# Designing a helical minibinder for a Cyclobacteriaceae adhesin domain

The landmark of this site is a lone tryptophan, set in a short helix beside a series of loops rich in serine and glycine. The target is an adhesin domain-containing protein from Cyclobacteriaceae, and the binder is a 69-residue, four-helix miniprotein. All structures and outcomes here are computational predictions, untested by experiment.

Target sequence: MKDSTINFIAFSFLLFFASVQQVSAKVFADPYLTKEFTLNGKGNLDVETSGASIAVTGVSGNQVLVEMYVKRNGKTIESSDPEVEEFLEAYDLDISKSGNTISVKVKKKSSSIWRRGNNLNLSFKVQVPTDISSDFQSSGGSISMSGLAGDQRIATSGGSIRIENASGTVVSKSSGGSFSLNDFDGEVDIQTSGGSVKIDGLEGELKINTSGGSVTLEDISGSIDANTSGGSIRAKLLGVDDDLSFRSSGGSISAIVPSGLGLDLDLRGGRVNSKFVNFDGEVKKDMIVGKMNGGGYLLSMQSSGGSINLEFMD

Starting binder: DYTDIVEQFWKDFKEAETPEEAIEVARRFLQRVRAREDEPTPDEQEMIDNVIGNLLNAFPEPILALLRQ

Backbone model:
């Protein structure tokens, strides 16, 4: 006479599951527009925007999925919302395929309606085959890339750029906005006038030129050539297996590297601070030049007005 | 928080009567974002970037000058 307890538990589980499904269905609005394409072999993604946000994710297979959302203050709104039709009238949209190239083009027709101002924006989610190259030209909006293997070119006037879990090459040119890169294998070249640069996890070659932005570098294996005019440079490195060059005109430069490395040092600044052993060379308040532990790869840290700080970790 | 800064921007931007007033609203927005010590969340960053995109579409050269500061 205990079999009724088992049936009761199963019935309660089904009711709970149905309740969860109802709540989940109310959390997300559908995309305004969805397009699908098929690529043959390595493809290209060509993106031109006038302030739309784009998130690109690499997936297995040969399919491309492009979803467009209309957002108000970061929240997706329904396509039936009466403001959506008026908002979209300001844009020309071209989401198409030609050969093995997918184009996502968003051009705002006119700037003459600035006084009406609105808090709506376009947001794209794009799934592509992992093996892809892209070319982004944007006047603003967020750019995000994850899981791509190929050559990525980004030119933007503003907005943030985020790249993660990727390989190949990245060339980025910006007037402002932040650049963030995590877990990358390959070559990275960043030019910006004012944005900050944050790199965490890179194996390969890194080149940075900025006029005013700060540079933060962590867990880089390979060569670094980082220059800023007004910003600070901060680096924490798990090894030195190629030449490293850090330059600023007005900012401080700080680096932490493993103890016990053989390095050629060229440290120059308003004040140079380091504690080291087994060193052969010149030590002054504003200059340390010589060989540590018999020498090796060059570590150059140079600032005209800022402090130079070199620390060691076990 | 960053959401409040973005919401205040849109309120002020809608009330601007001249291009010069709108550019001053943009300057104050950028100053307030830059003055924050905390990092925006991804959603907050998207809202900030969309404001910058709209500003660049409306006033390319003045906004580029502000971004380069």
């Amino acid at each position: 006479m205990k079999d009724s307890t088992i049936n009761f538990i199963a019935f309660s589980f089904l009711l709970f599951f149905a309740s969860v499904q109802q709540v989940s269905a109310k959390v997300f609005a559908d995309p305004y527009l969805t397009k699908e394409f098929t690529l043959n072999g390595k493809g290209n993604l060509d993106v031109e925007t006038s302030g739309a946000s784009i998130a690109v994710t690499g997936v297995s297979g040969n399919q491309v999925l492009v979803e467009m959302y209309v957002k108000r203050n970061g929240k997706t709104i329904e396509s039936s919302d009466p403001e959506v039709e008026e908002f979209l009238e300001a844009y020309d949209l071209d989401i198409s395929k030609s050969g093995n190239t997918i184009s996502v083009k968003v051009k705002k027709k006119s700037s003459s309606i600035w006084r009406r101002g609105n808090n709506l924006n376009l947001s794209f989610k794009v799934q592509v085959p992992t093996d892809i190259s892209s070319d982004f030209q944007s006047s603003g909006g967020s750019i995000s890339m994850s899981g791509l293997a190929g050559d990525q070119r980004i030119a933007t006037s503003g907005g943030s750029i985020r790249i993660e879990n990727a390989s190949g090459t990245v060339v980025s040119k910006s007037s402002g906005g932040s650049f963030s890169l995590n877990d990358f294998d390959g070559e990275v070249d960043i030019q910006t006038s004012g944005g900050s640069v944050k790199i965490d996890g890179l194996e390969g070659e890194l080149k940075i030129n900025t006029s005013g932005g700060s540079v933060t570098l962590e867990d880089i294996s390979g060569s670094i050539d980082a220059n800023t005019s007004g910003g600070s440079i901060r680096a924490k490195l798990l090894g030195v297996d190629d030449d490293l060059s850090f330059r600023s005109s007005g900012g401080s430069i700080s680096a932490i590297v493993p103890s016990g490395l053989g390095l050629d040092l060229d440290l120059r600044g308003g004040r140079v601070n380091s504690k080291f052993v087994n060193f052969d060379g010149e030590v002054k308040k504003d200059m340390i030049v010589g060989k540590m532990n018999g020498g090796g790869y060059l570590l150059s840290m140079q600032s005209s007005g800022g402090s130079i700080n070199l620390e060691f970790m076990d | 928080d960053y959401t409040d800064i973005v919401e205040q921007f849109w309120k002020d931007f809608k009330e601007a009567e001249t291009p010069e007033e709108a550019i001053e609203v943009a300057r104050r927005f950028l100053q307030r974002v830059r003055a924050r010590e905390d990092e925006p969340t991804p959603d907050e960053q998207e809202m900030i970037d969309n404001v910058i995109g709209n500003l660049l579409n409306a006033f390319p050269e003045p906004i580029l000058a502000l971004l380069r500061q």

At the start, the target's Trp114 rests against binder residues Phe13, Pro19, Ala22, Ala58 and Phe59. The binder's helix 3 runs along the loops, with its Glu46 paired with target Lys71 and its Asp49 lying between target Gly141 and Ser160. Each variant is built on, and compared with, the best design so far, called the parent sequence.

## Helix 3 and its surroundings

In the P42Y variant, the binder's predicted hold on the target is essentially unchanged. Pro42, early in helix 3, has no lasting contact, and the tyrosine only grazes target Ala55, Ser144 and Arg162. Binder Asn54 and Asn57 each lose a hydrogen bond. The ring seems too peripheral to add much here, and the swap is not kept.

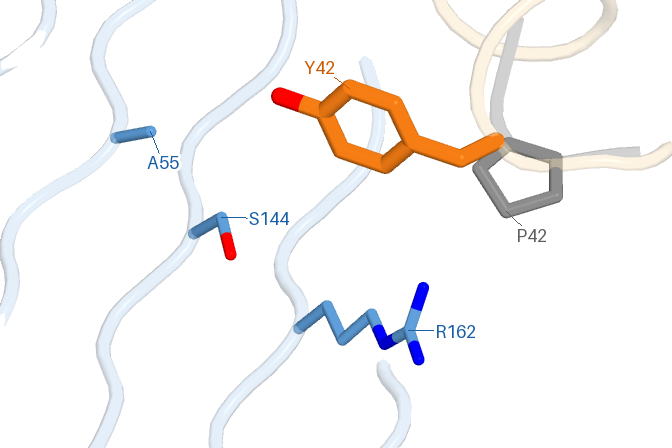
P42Y beside target Ala55, Ser144 and Arg162, with the old side chain in gray, the new one in orange and target residues in blue. In every panel, a dashed line is a polar contact in that particular model; the text counts only contacts that most of the models share.

The modelled interaction between the target and the A22F, G53Q, L56T variant suffers badly. In the parent sequence, Ala22 of helix 2 touches target Trp114, while on helix 3 Gly53 skims target Gly51, Ser139 and Gly140 and Leu56 leans on target Ser157. The variant cannot be placed reliably, so there are no new contacts to read. Glutamine or phenylalanine may crowd a spot that held a tiny residue, but no single swap can be blamed.

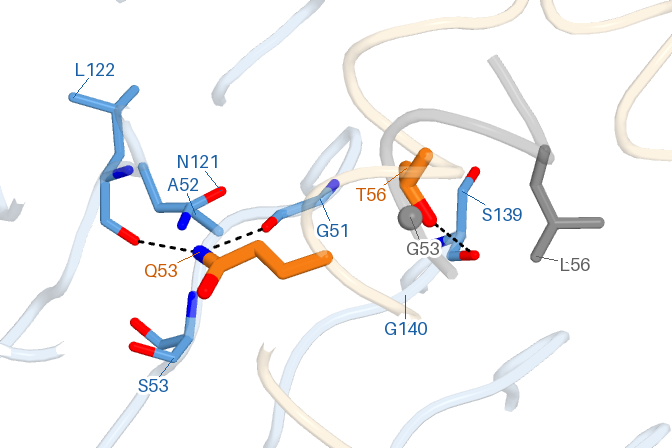
G53Q and L56T with target Gly51, Asn121, Ser139 and Gly140.

In silico, K14E, E39D and N57E together should barely alter affinity, so the parent sequence stays. Position 14 in helix 1 gives up faint contact with target Arg115 and Gly117, and loop residue 39 begins to brush target Lys198. On helix 3, Glu57 forms a salt bridge with target Lys108 but drops the hydrogen bonds that asparagine makes to target Ser50 and Ser139. Binder Asn54 also loses its bond to that lysine, so gains and losses may cancel.

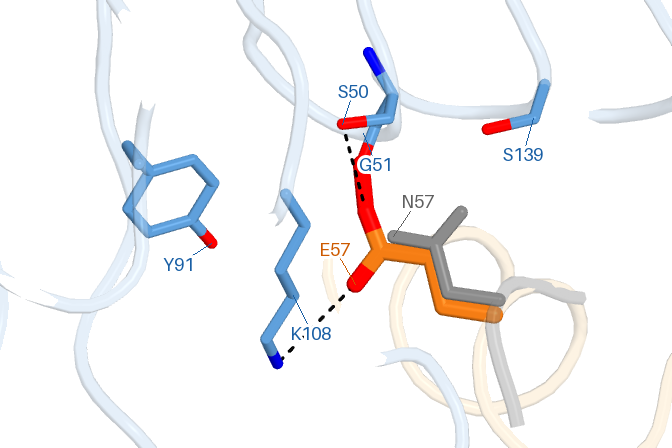
N57E with target Ser50, Tyr91, Lys108 and Ser139.

Putting P19N, D49S and L64S in the binder weakens predicted binding. Asp49 hydrogen bonds to target Ser142 and to both the side chain and backbone of target Ser160, while its own backbone bonds to target Gly141. The shorter serine makes none of these bonds and merely rests on Gly141 and Ser142. That is a plausible cause, although Asn19 in helix 2 also leaves target Trp114, and Ser64 in helix 4 loses the leucine's light contacts.

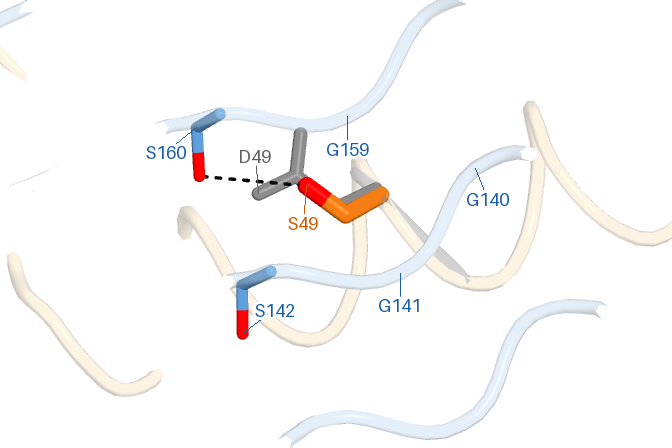
D49S with target Gly141, Ser142, Gly159 and Ser160.

As for N54F, L64S and L67N, the binder ends up binding worse in the prediction. Asn54 on helix 3 hydrogen bonds to target Lys108, whereas phenylalanine lies along target residues Asn118 to Asn121. The two helix 4 positions make only glancing contact before and after. The whole binder shifts, and its Trp10 leaves target Gly117 and Asn118, perhaps because the bulky new ring does not fit the original pose.

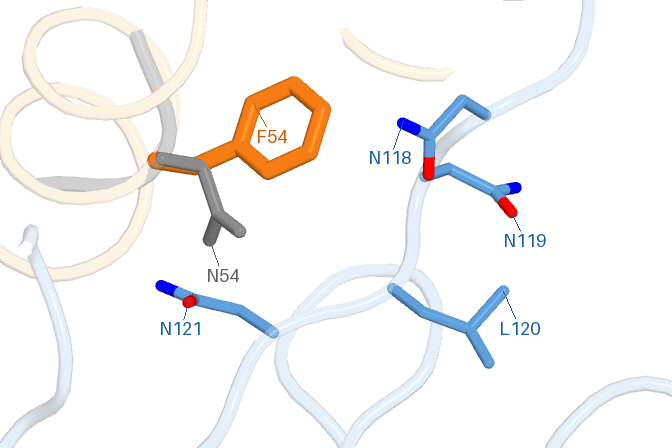
N54F with target Asn118, Asn119, Leu120 and Asn121, the old binder overlaid on the new pose.

## Around the target's Asn73, Asn119 and Lys108

In the E7N, P42Y, M47Q variant, the binder's computed hold is stronger, and this becomes the parent sequence. On helix 1, Asn7 hydrogen bonds to target Asn73, which glutamate hardly touches. On helix 3, Gln47 keeps the methionine's contacts with target Asn73 and Gly74 and adds a hydrogen bond to target Asn119, while Tyr42 now lies against target Arg162. Binder Thr3 and Val6 also settle onto the two target asparagines.

Amides can both donate and accept hydrogen bonds, which probably suits this asparagine-rich patch. Since P42Y alone changes little, the other two swaps are the likelier contributors, though neither is tested separately.

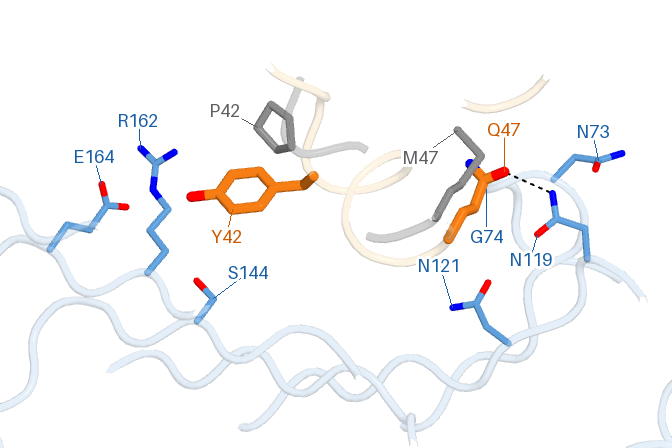
M47Q and P42Y with target Asn73, Gly74, Asn119 and Arg162.

The predicted interaction between the target and the N57D variant benefits, and the swap is carried forward. In the current parent sequence, Asn57 only brushes target Ser111. Aspartate makes a salt bridge with target Lys108 and a hydrogen bond to target Ser139. The earlier glutamate, tried in a different background, makes the bridge without that bond, which suggests that the shorter acid has the reach to serve both partners.

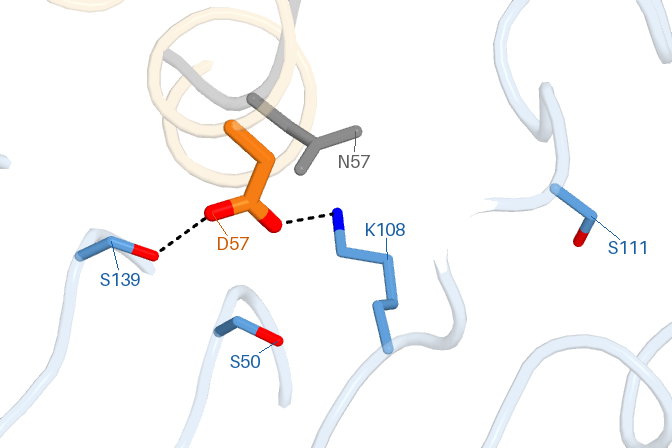
N57D with target Ser50, Lys108, Ser111 and Ser139.

## The serine and glycine loops

In silico, L56V, L64I and R68Q should raise affinity, and all three join the parent sequence. Val56 on helix 3 touches target Ser139 and Ser157, just as leucine does. On helix 4, Ile64 remains marginal, while Gln68 keeps the arginine's contact with target Ser193 and adds Ser175. Binder Asn50 moves its hydrogen bond from the backbone of target Leu120 to that of Gly51, and the backbone of binder Gly53 bonds to target Ser139. Smaller side chains may let helix 3 seat more snugly, but the credit belongs to the set.

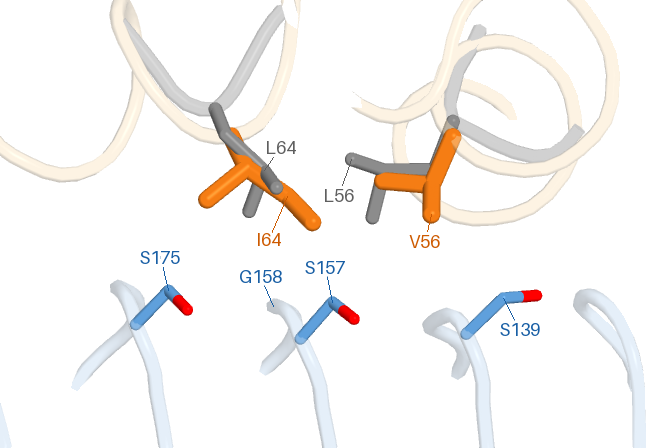
L56V and L64I with target Ser139, Ser157, Gly158 and Ser175.

Making the single swap D49E in the binder weakens modelled binding. Glutamate retains the bonds to target Gly141 and Ser160, but loses the hydrogen bond to target Ser142 and the close packing against Ser160. Binder Gln45 also comes off that last serine, and binder Lys14 off target Arg115 and Arg116. With the charge unchanged, the extra methylene probably spoils the fit between the loops.

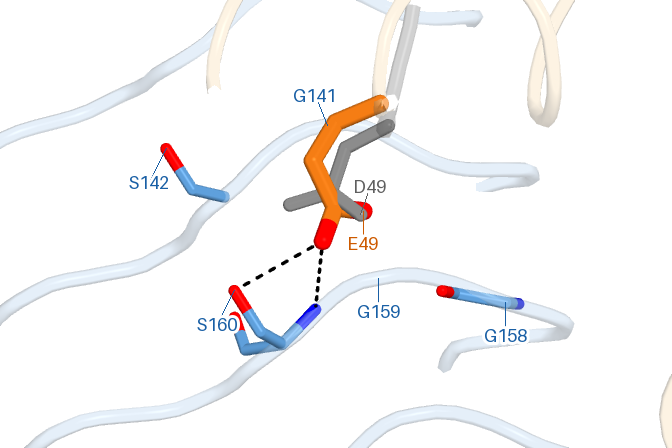
D49E with target Gly141, Ser142, Gly159 and Ser160.

As for A16R, D49N and Q68G, the binder is expected to end up binding worse. Asn49 still hydrogen bonds to the side chains of target Ser142 and Ser160, but no longer packs against them or bonds to the target backbone. Losing the Ser160 backbone bond would make sense for an amide, which has one accepting oxygen fewer than aspartate. However, loop residue 16 also loses its backbone bond to target Arg115, and Gly68 barely reaches the serines that glutamine rests on, so the cost may be shared.

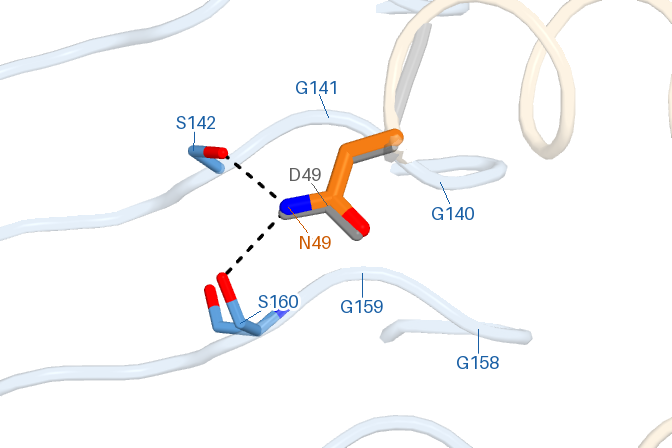
D49N with target Gly141, Ser142, Gly159 and Ser160.

## The end of helix 3, near the target's Trp114

In the V56M, A58L, I64H variant, the binder's predicted hold is far weaker. Met56 keeps target Ser157 but loses Ser139. Leu58 presses on target Trp114, which alanine now only skims, and His64 gains a hydrogen bond to target Ser175. Further away, binder Lys14 loses target Arg116 and Gly117, and binder Asp43 loses target Gly74. Added bulk may disturb the seating, but the contacts do not really explain so large a drop.

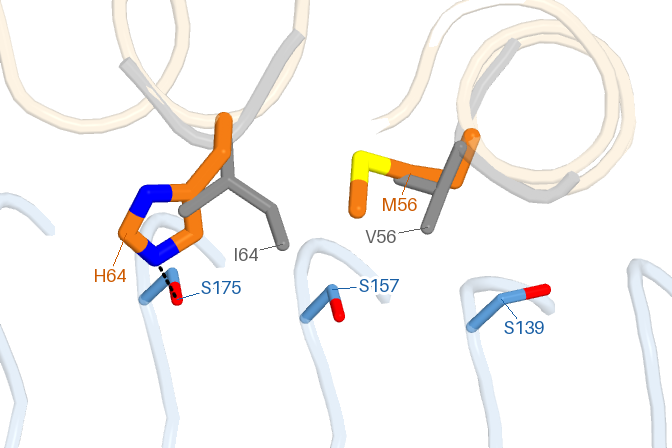
V56M and I64H with target Ser139, Ser157 and Ser175.

The computed interaction between the target and the A58V variant is largely unaffected, so alanine stays. Valine trades a faint touch on target Trp114 for contact with the neighbouring Ile113, and binder Asn50 switches its bond back to target Leu120. A slightly larger hydrophobic group appears to be tolerated here without earning anything.

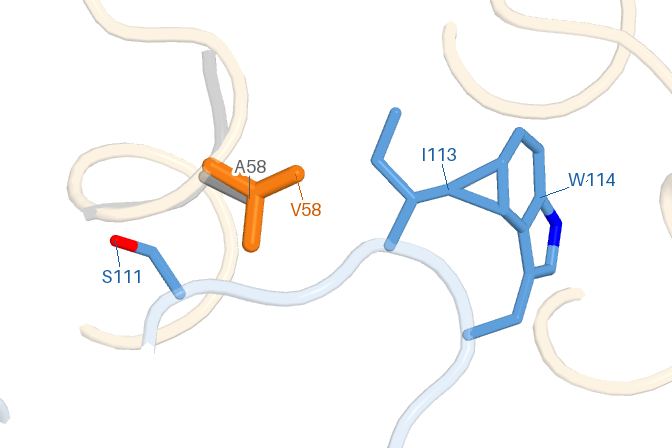
A58V with target Ser111, Ile113 and Trp114.

## The middle of helix 3 and the flanking helices

In silico, N50L, I52T and G53T should lower affinity sharply. Leucine cannot make the side-chain hydrogen bond from Asn50 to the backbone of target Gly51, and sits against target Asn119 instead. Thr52 loses the isoleucine's contact with target Gly158. Thr53 gains contacts with target Gly51, Gly140 and Gly141, but the glycine's backbone bond to target Ser139 disappears.

Meanwhile, binder Thr3, Val6 and Asn7 lose their contacts with the target's asparagine patch. A side chain at position 53 may act as a wedge, which would also fit the G53Q result, although neither swap is isolated.

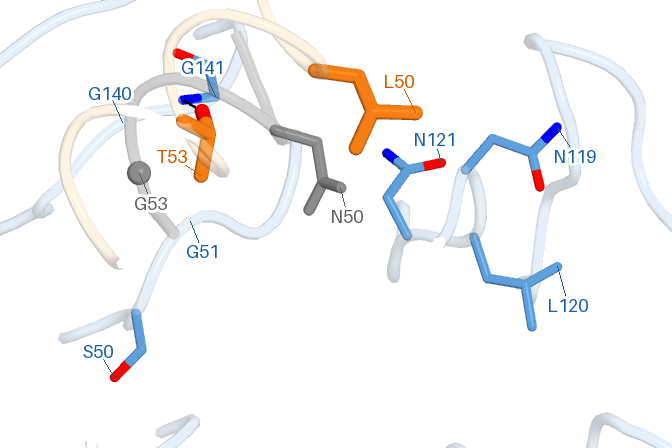
G53T and N50L with target Gly51, Asn119, Gly140 and Gly141.

Combining N7Q, D49M and N54D in the binder leaves predicted binding about as it is, and none is kept. Gln7 preserves the bond to target Asn73. Met49 gives up the aspartate's side-chain hydrogen bonds, yet keeps the backbone bond to target Gly141 and the packing on both loops, including Ser160. Asp54 replaces a hydrogen bond to target Lys108 with salt bridges to it and to target Arg116. Either methionine fills the space well enough, or the other swaps offset its cost.

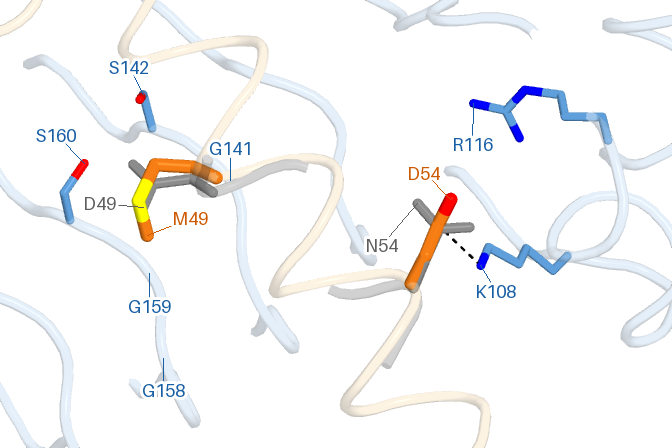
D49M and N54D with target Lys108, Arg116, Gly141, Ser142 and Ser160.

As for I64R, the modelled binder ends up binding about as well as before, and isoleucine remains. Ile64 on helix 4 only grazes target Ser157 and Ser175, while arginine lies against Ser157 and hydrogen bonds to it. A bond at the rim competes with water and restrains a flexible side chain, which may be why it brings no clear gain.

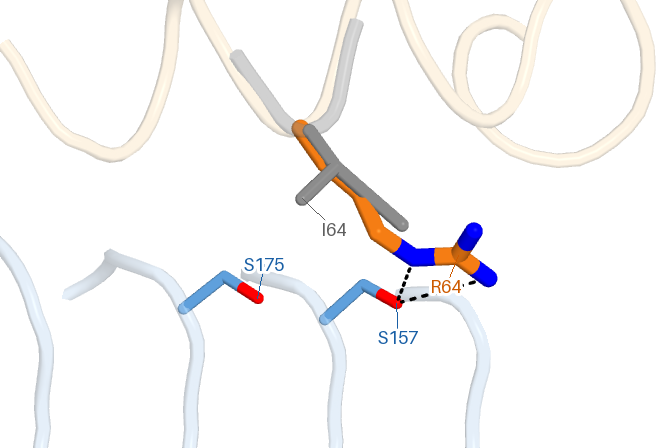
I64R with target Ser157 and Ser175.

In the F13N, E46D, Q47V variant, the binder's expected hold is weaker. Glu46 on helix 3 forms a salt bridge with target Lys71 and hydrogen bonds to target Ser53 and Ser123, whereas the shorter aspartate bonds only to target Ser142. Val47 keeps target Asn73 but loses Gly74 and Asn119, and the start of binder helix 1 again loses its contacts. Asn13 stays on target Trp114 and bonds to its backbone. Lost reach at positions 46 and 47 is a likely cause, though removing the aromatic ring could also matter.

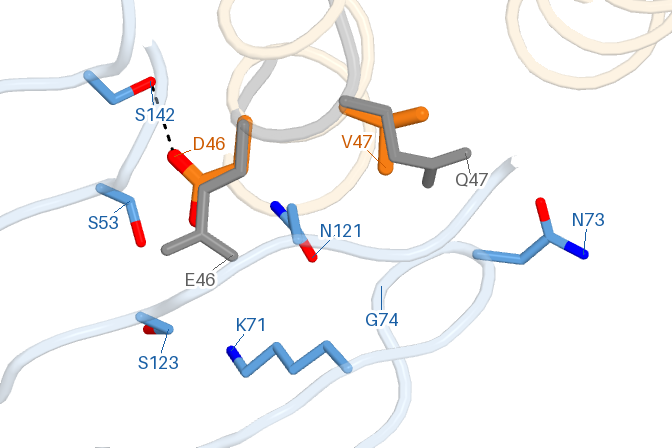
E46D and Q47V with target Ser53, Lys71, Asn73, Ser123 and Ser142.

## What the site asks of a binder

The best design carries E7N, P42Y, M47Q, L56V, N57D, L64I and R68Q. It is predicted to bind far better than the starting binder, and its interface is modelled with confidence.

Final binder: DYTDIVNQFWKDFKEAETPEEAIEVARRFLQRVRAREDEPTYDEQEQIDNVIGNLVDAFPEPIIALLQQ

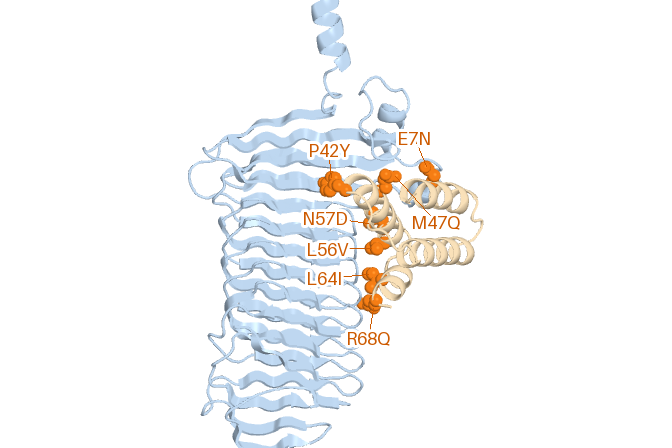
The whole final complex, with the target in pale blue, the binder in pale orange and side chains that differ from the start as orange spheres.

The predictions favor a largely polar interface carried by binder helix 3, with acids matched in length to their partners. Glu46 reaches target Lys71, Asp49 fits between target Ser142 and Ser160, and Asp57 links target Lys108 and Ser139. At position 49, fit may count for more than charge: the serine, asparagine and glutamate variants all lose packing on target Ser160 and fare worse, while the methionine variant keeps it and breaks even.

They also favor amides at binder positions 7, 47 and 50, facing the target's asparagines and backbone, and a compact surface of Gly53 and Val56 against the loops. Binder Trp10 covers target Arg116 to Asn119, and binder Phe13 covers target Trp114, although neither aromatic is tested alone. Single swaps at binder positions 42, 58 and 64 make little difference.

The changes to avoid, on these predictions, are lengthening Asp49 to glutamate and, judging from combined swaps, adding a side chain at position 53, shortening positions 46 and 47, or placing bulky hydrophobic residues at positions 50 and 54 or at 56 and 58 together.